The target is a DUF11 domain-containing protein from Niallia circulans.

Target sequence: AYDPDQPLDPDEPGKDPEDPIKTPPTETEVVSSAGELSSKKAVFNANGDAIDGQKVKVGDKLTYKITAENIKEATTIVKNVKVIDNIPEGLSYVPGTLTVNGEAKDDSAVNGQVVKVDNIGSLKGGEKVEVAFTVTVT

Starting nanobody, numbered sequentially like the target: EVQLVESGGGLVQAGGSLRLFCAASGFTFSKYNMAWLRQAPGKRREWVALILANGRTDYADSVKDRFTISRDNAKNTVSLQMNSLKPEDTAIYFCARRDGGIPELWGQGTQVTVSS

Predicted starting complex, target first:
């Protein structure tokens, strides 16, 4: 299971995440979760076949699909869901291929070898999000 | 209901040309990557061409420089122009909606037969 990192600490033990007292330019982001994220990552070839440790060649295109799901009861929620993936050396992101739940997204979520999708919002229990992108073997 | 309907298939002599069409409905077409796949008798379905939502294209090596994929977001259509056809291009051609490079939905297909 993977819970994308919270960039702020409002849910730390011993801290009141609802406290509005912070006046500096740095905002305190409140993160509340009653659920539990589970994530998995799969890889596919250009034909859409799942590949599980198969050998690849320079120039091959691979599609990664990352699924995050709130695996708890439907009455629960995980807020501020983020998906972060580091593309290994030897693979290069193919511009224009990032999708969230099948819909194309611009490349602003990809910076160098890091894919960060941070505008997903919340997942109720049983809900999932799928982030997919294509890389070329270099 | 999401639907993809292919058309434009037929019998053509080697060296000829054919244009396939795919009509899409039931989803926000302009936001999805689209592809053409094909399946020859006795063979696995294979990727032929893709077109991203931003208009960028890519092709399988076997059809590069002979086939051209295009889309019309105003009409919700994908087209495949096939030139210099060879008997080995004989197949059922499928229009597919892709999710990050994975064909997840496709139509019933249209038959292309290339005679020698």
């Amino acid at each position: 299971a993977y819970d994308p990192d919270q960039p702020l600490d409002p849910d730390e033990p011993g801290k009141d995440p609802e406290d509005p007292i912070k006046t500096p330019p740095t905002e305190t982001e409140v993160v509340s979760s009653a659920g539990e994220l589970s994530s998995k990552k799969a890889v596919f070839n250009a034909n859409g076949d799942a590949i599980d440790g198969q050998k690849v060649k320079v120039g091959d295109k691979l599609t990664y699909k990352i699924t995050a799901e709130n695996i708890k009861e439907a009455t629960t929620i995980v807020k501020n869901v983020k998906v972060i993936d580091n593309i290994p050396e030897g693979l290069s992101y193919v511009p224009g291929t990032l999708t969230v739940n099948g819909e194309a997204k611009d490349d602003s979520a990809v910076n160098g070898q890091v894919v960060k999708v941070d505008n997903i919002g919340s997942l109720k229990g049983g809900e999932k999000v799928e982030v997919a992108f294509t890389v070329t073997v270099t | 209901e999401v639907q993809l309907v292919e058309s434009g298939g037929g019998l053509v002599q080697a060296g000829g040309s054919l244009r396939l069409f795919c009509a899409a409905s039931g989803f926000t077409f302009s936001k999805y990557n689209m592809a053409w796949l094909r399946q020859a008798p006795g063979k696995r379905r294979e990727w032929v061409a893709l077109i991203l939502a931003n208009g960028r294209t890519d092709y399988a090596d076997s059809v590069k420089d002979r086939f051209t994929i295009s889309r019309d977001n105003a009409k919700n259509t994908v087209s495949l122009q096939m030139n210099s056809l060879k008997p080995e291009d004989t197949a059922i051609y499928f229009c597919a909606r892709r999710d990050g490079g994975i064909p997840e939905l496709w139509g019933q297909g249209t038959q292309v037969t290339v005679s020698s």

All structures and outcomes here were computed rather than measured, with each effect inferred by comparing predicted interfaces.

## Position 33

The CDR1 mutation N33H made the modelled interaction stronger. Asn33 had only grazed the target, whereas histidine hydrogen-bonded to the backbone of target Gly96 and Thr97 and packed against Thr97 and Thr99. Its polar ring probably suited a loop offering both backbone partners and small side chains to rest on. This variant became the baseline.

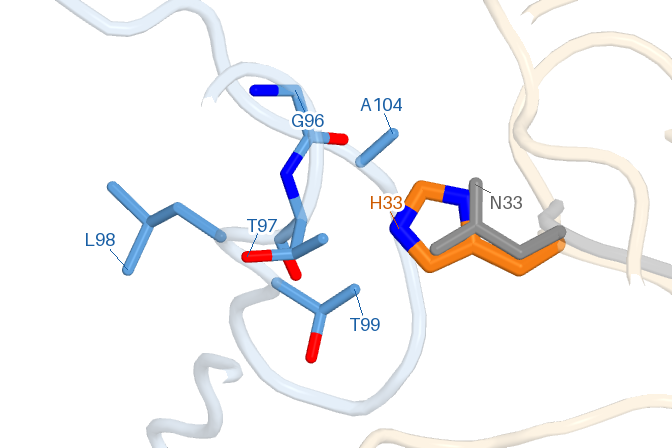
N33H near target Gly96, Thr97 and Thr99, with the old side chain in gray, the new one in orange and target residues in blue. Dashes in these pictures mark polar contacts in a single prediction; a bond that most other predictions lack is treated as absent in the text.

## Position 102

I102L, in CDR3, left the prediction essentially unchanged. Both isoleucine and leucine packed against target Phe44 and Gly48, as might be expected of hydrophobic side chains of equal size. The baseline kept Ile102.

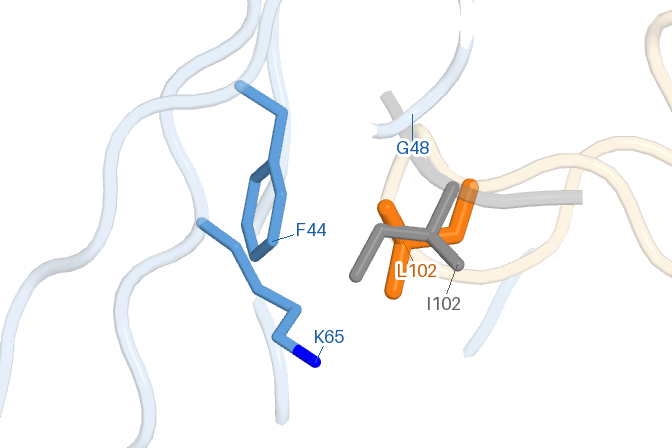
I102L near target Phe44, Gly48 and Lys65.

## Position 53

With A53V in CDR2, the modelled interface deteriorated sharply. Valine pressed against target Ala104, which alanine had only brushed, but binder His33 lost its hydrogen bond to target Thr97. The branched side chain may have shifted the binder out of register. Ala53 was retained.

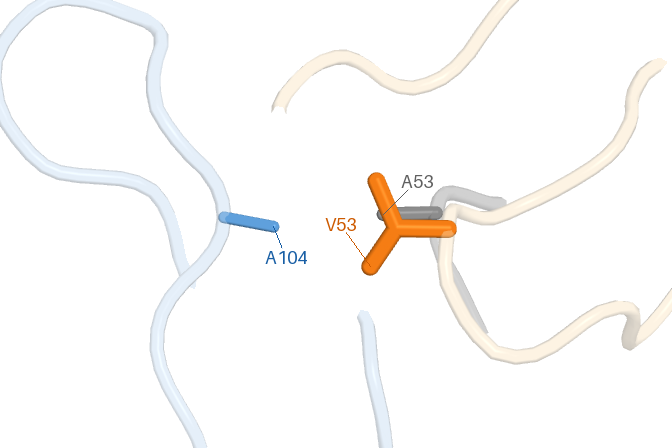
A53V beside target Ala104.

## Positions 98 and 100

R98T and G100A, made together in CDR3, came out ahead in the prediction. Position 98 had little target contact before or after. Gly100 had also made only slight contact, but Ala100 formed backbone hydrogen bonds with target Thr63 and Thr134 and packed on Ala132 and Phe133.

Binder Asp99 gained a salt bridge to target Lys65 and a hydrogen bond to target Thr99, and binder His33 reached target Ala104, although binder Arg56 lost its bond to the target's Pro95 backbone. CDR3 may have settled better against the target's strands, but neither mutation could be credited alone. Both entered the baseline.

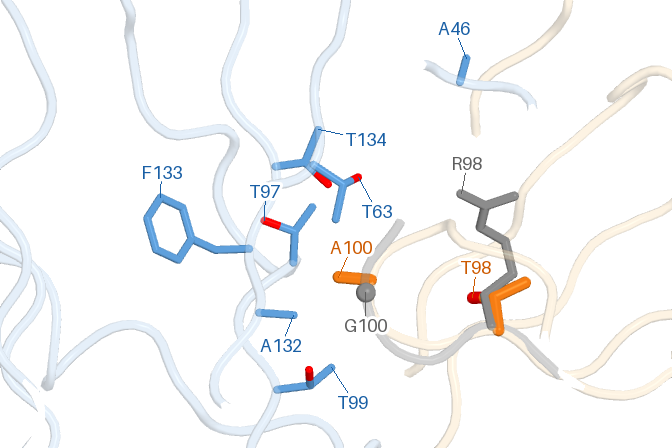
R98T and G100A, with target Ala46, Thr63, Ala132, Phe133 and Thr134.

## Position 103

The predicted effect of P103I in CDR3 was strongly negative. Pro103 had lain lightly against target Asn47 and Gly48, and the variant could not be placed reliably on the target. Such slight contacts explained little, though proline's rigidity may have shaped the loop. The mutation was discarded.

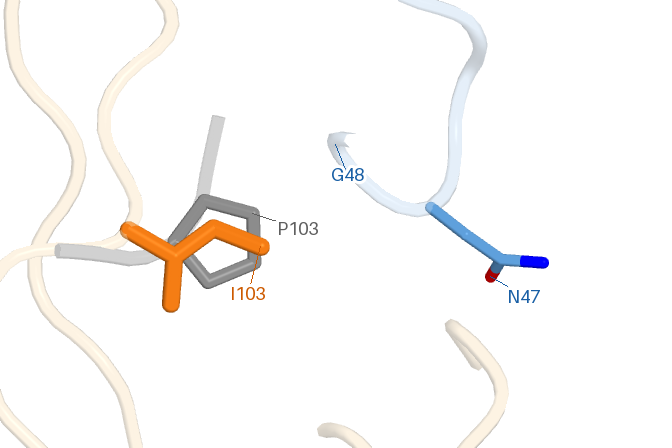
P103I near target Asn47 and Gly48, with the variant laid onto the earlier design's pose.

## Position 32

Y32L in CDR1 made the modelled interaction much weaker. Tyr32 had packed against target Gly102 and Glu103, while leucine merely skimmed Gly102. A flat ring probably covered this loop better than a branched chain could. New contacts, including a salt bridge from binder framework Arg44 to target Asp49, did not compensate, and Tyr32 stayed.

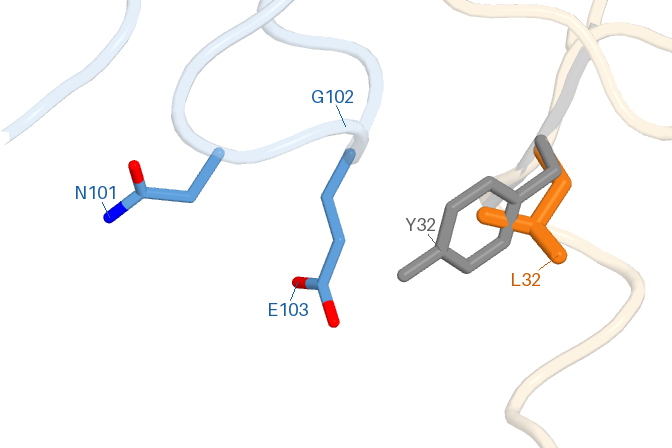
Y32L beside target Asn101, Gly102 and Glu103.

## Positions 52 and 99

The variant combining L52F in CDR2 with D99E in CDR3 fell far behind in the prediction. Leu52 had packed on target Gly96 and Thr97, while Asp99 had engaged target Lys65, Thr99 and Gly102. No dependable binding arrangement emerged after both were enlarged. Either might have crowded the interface, and neither was kept.

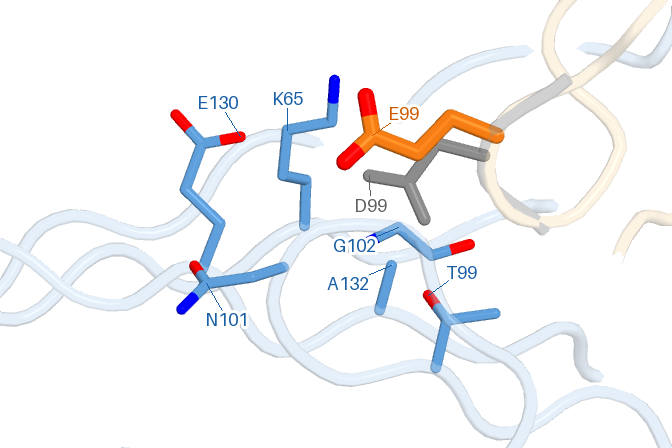
D99E among target Lys65, Thr99, Gly102 and Glu130.

## Position 33 revisited

The reversion H33N had a large negative effect in the prediction. Histidine had bonded to the backbone of target Gly96 and Thr97 and packed on Thr97 and Ala104, whereas the asparagine variant's placement was uncertain. This agreed with the earlier comparison and suggested that the ring mattered beyond its polarity. His33 remained.

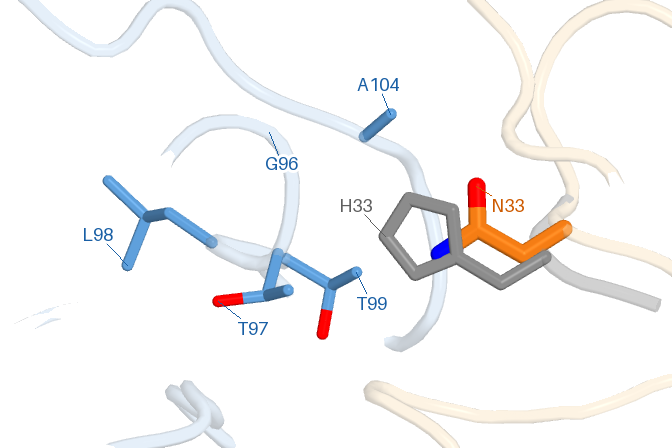
H33N near target Gly96, Thr97 and Ala104.

## Position 98

T98D made no appreciable difference to the modelled interaction. Thr98 had scarcely reached target Gly102, and aspartate held no consistent target contact, which probably explained the tolerance. Some contacts came and went elsewhere, including the loss of the salt bridge from binder Lys31 to target Glu103. The baseline kept Thr98.

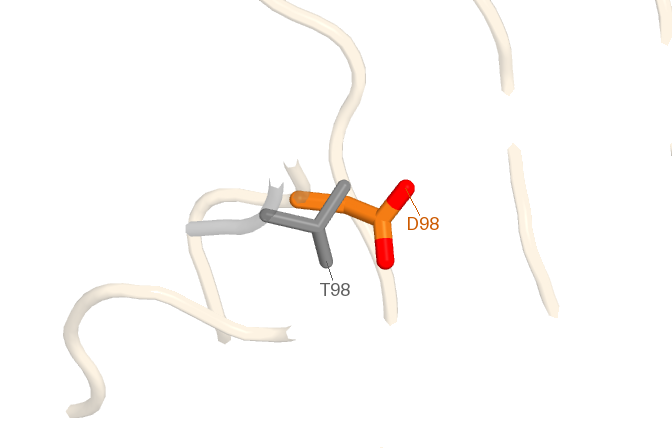
T98D, with no target residue close enough to be drawn.

## Positions 32 and 99

When Y32N was paired with D99T, the modelled interface deteriorated greatly. Asn32 only brushed target Gly102 and Glu103, where tyrosine had packed. The new threonine still touched target Lys65 but, being neutral, lost aspartate's salt bridge, along with the hydrogen bond to target Thr99. Binder Lys31 also lost its salt bridge. Either mutation could have been responsible, and both were dropped.

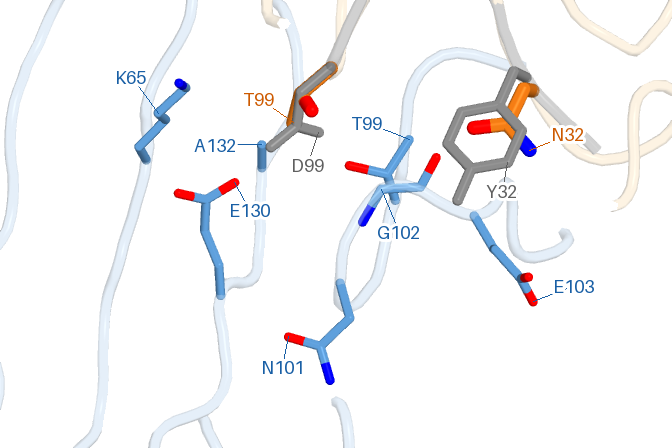
Y32N and D99T, with target Lys65, Thr99, Gly102 and Glu103.

## Positions 52 and 102

L52F together with I102F came out well behind in the prediction. Leu52 had rested on target Gly96 and Thr97, and Ile102 on target Phe44 and Thr63, but the variant had no trustworthy position on the target. The rings may have been too bulky. L52F was common to both variants that changed this position, though it was never tested alone. The baseline was unchanged.

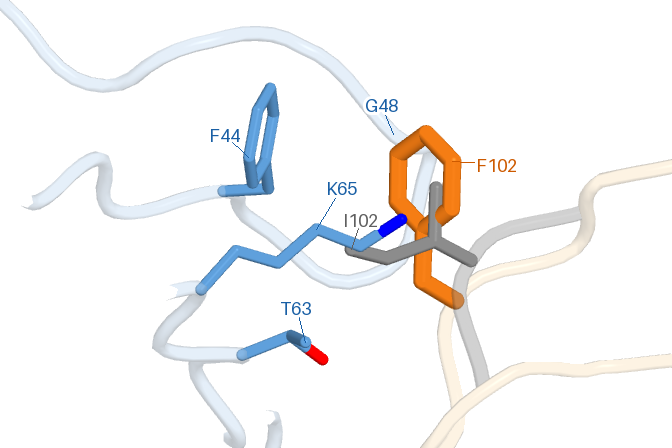
I102F near target Phe44, Gly48, Thr63 and Lys65.

## Positions 31 and 100

Combining K31N in CDR1 with the reversion A100G made the modelled interaction far weaker. Both positions kept their backbone hydrogen bonds, but Asn31 lacked lysine's salt bridge to target Glu103, and Gly100 lacked alanine's packing on target Ala132 and Phe133. The lost charge and the lost methyl group were both plausible causes. Neither mutation was carried forward.

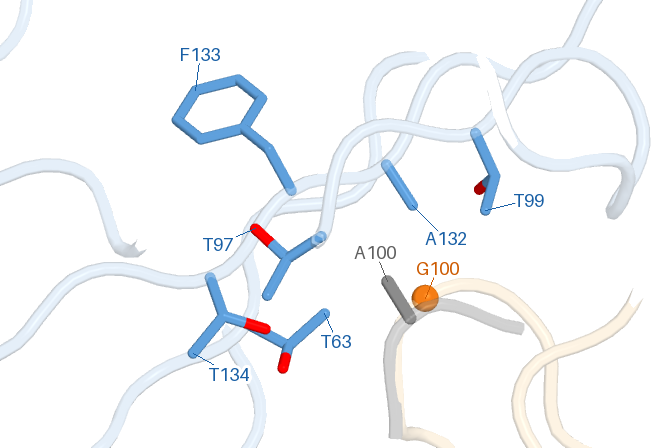
A100G near target Thr63, Ala132, Phe133 and Thr134.

## Position 56

For R56Y in CDR2, the predicted effect was markedly negative. Arginine had been in marginal contact with target Pro95, and tyrosine was in equally marginal contact with target Lys61. These contacts did not account for so large a change. Arg56 was kept.

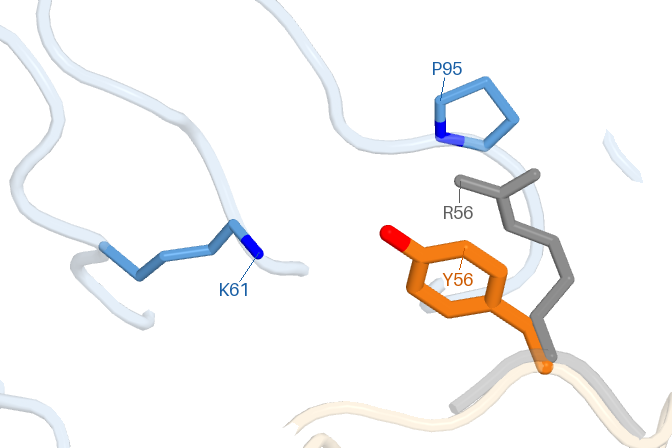
R56Y with target Lys61 and Pro95.

## Positions 58 and 101

D58E in CDR2 and G101K in CDR3 together made the modelled interaction weaker. Glu58 preserved the salt bridge to target Lys61. Unlike glycine, which had grazed target Ala46, the new lysine packed on target Thr134, but it also brought positive charge close to Lys61. Binder Lys31, Trp47 and Asp99 each lost a polar contact. Repulsion may have contributed, though the two mutations were not separated. Both were set aside.

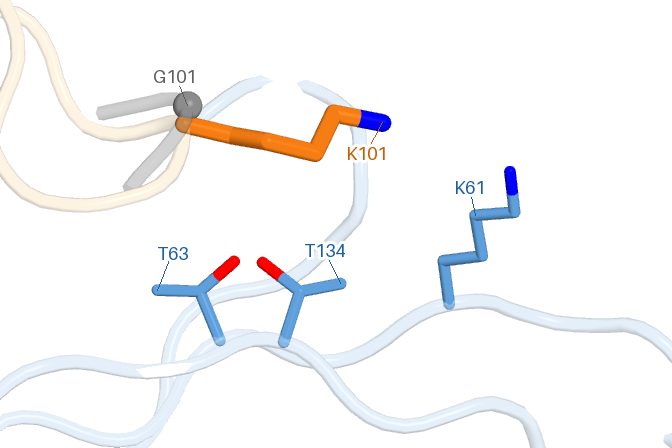
G101K near target Lys61, Thr63 and Thr134.

## Position 58

With D58S, the modelled interface deteriorated severely. Aspartate had formed a salt bridge with target Lys61, which the short, neutral serine hardly reached, and binder Lys31 lost its own bridge to target Glu103. Charge pairing at position 58 therefore appeared important, and Asp58 stayed.

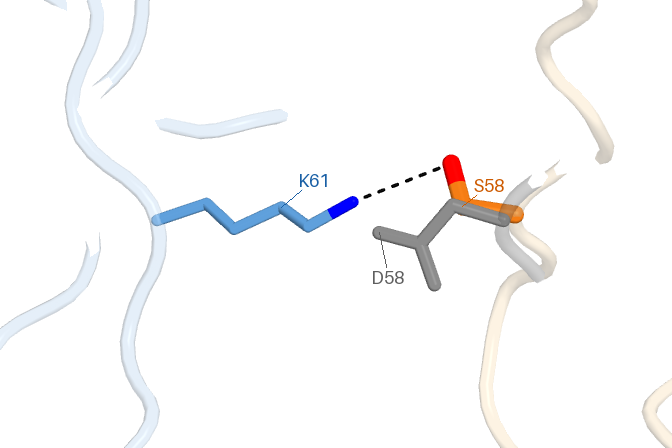
D58S beside target Lys61.

## Position 102 revisited

I102L, now made alongside Thr98 and Ala100, improved the modelled interface. Leucine kept isoleucine's packing on target Phe44 and Thr63 and added Gly48. Binder Asp99 stopped packing on target Gly102, while binder Arg44 gained the salt bridge to target Asp49, although that bridge had also appeared in several much poorer variants. Because I102L had earlier been neutral, its benefit may have depended on the altered CDR3. It joined the baseline.

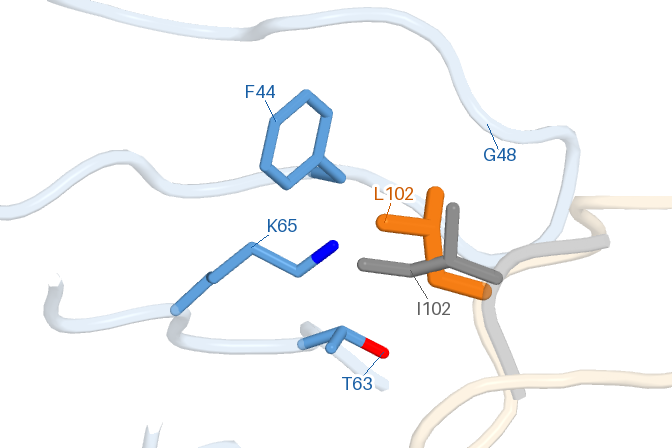
I102L with target Phe44, Gly48, Thr63 and Lys65.

## The resulting design

The best design carried N33H, R98T, G100A and I102L. It came out far ahead of the starting nanobody in the prediction, and its interface was modelled with confidence.

Final sequence: EVQLVESGGGLVQAGGSLRLFCAASGFTFSKYHMAWLRQAPGKRREWVALILANGRTDYADSVKDRFTISRDNAKNTVSLQMNSLKPEDTAIYFCARTDAGLPELWGQGTQVTVSS

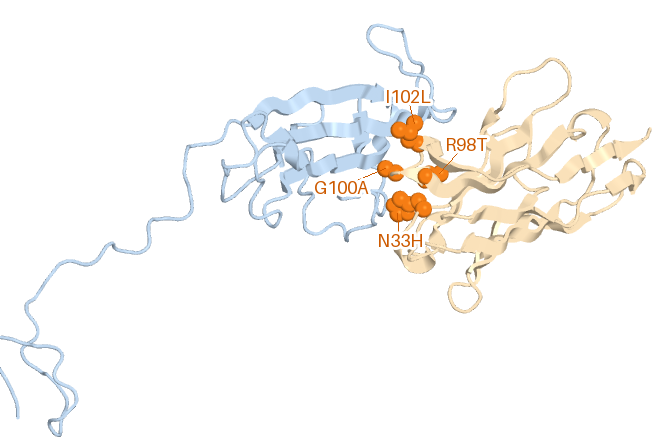
The final complex, with the target in pale blue, the binder in pale orange and side chains that differ from the start as orange spheres.

## What the predictions favored

Along the target surface from Gly96 to Ala104, the predictions favored rings in CDR1: histidine at binder position 33, bonding to exposed backbone, and tyrosine at 32, covering target Gly102 and Glu103. They also favored an acid at binder position 58 opposite target Lys61, and leucine at 102 against target Phe44, Gly48 and Thr63.

The preferred design had further support from binder Lys31 and Asp99, paired with target Glu103 and Lys65, and from Leu52 and Ala100, packed on the target's loop and strands respectively. These four positions were changed only in combinations, so their individual requirements were less certain. Binder position 98 accepted either threonine or aspartate.

The predictions argued against valine in place of binder Ala53, isoleucine in place of Pro103 and tyrosine in place of Arg56, even though the original residues made little direct contact at the time. More tentatively, they disfavored phenylalanine at binder positions 52 and 102, and added positive charge near target Lys61.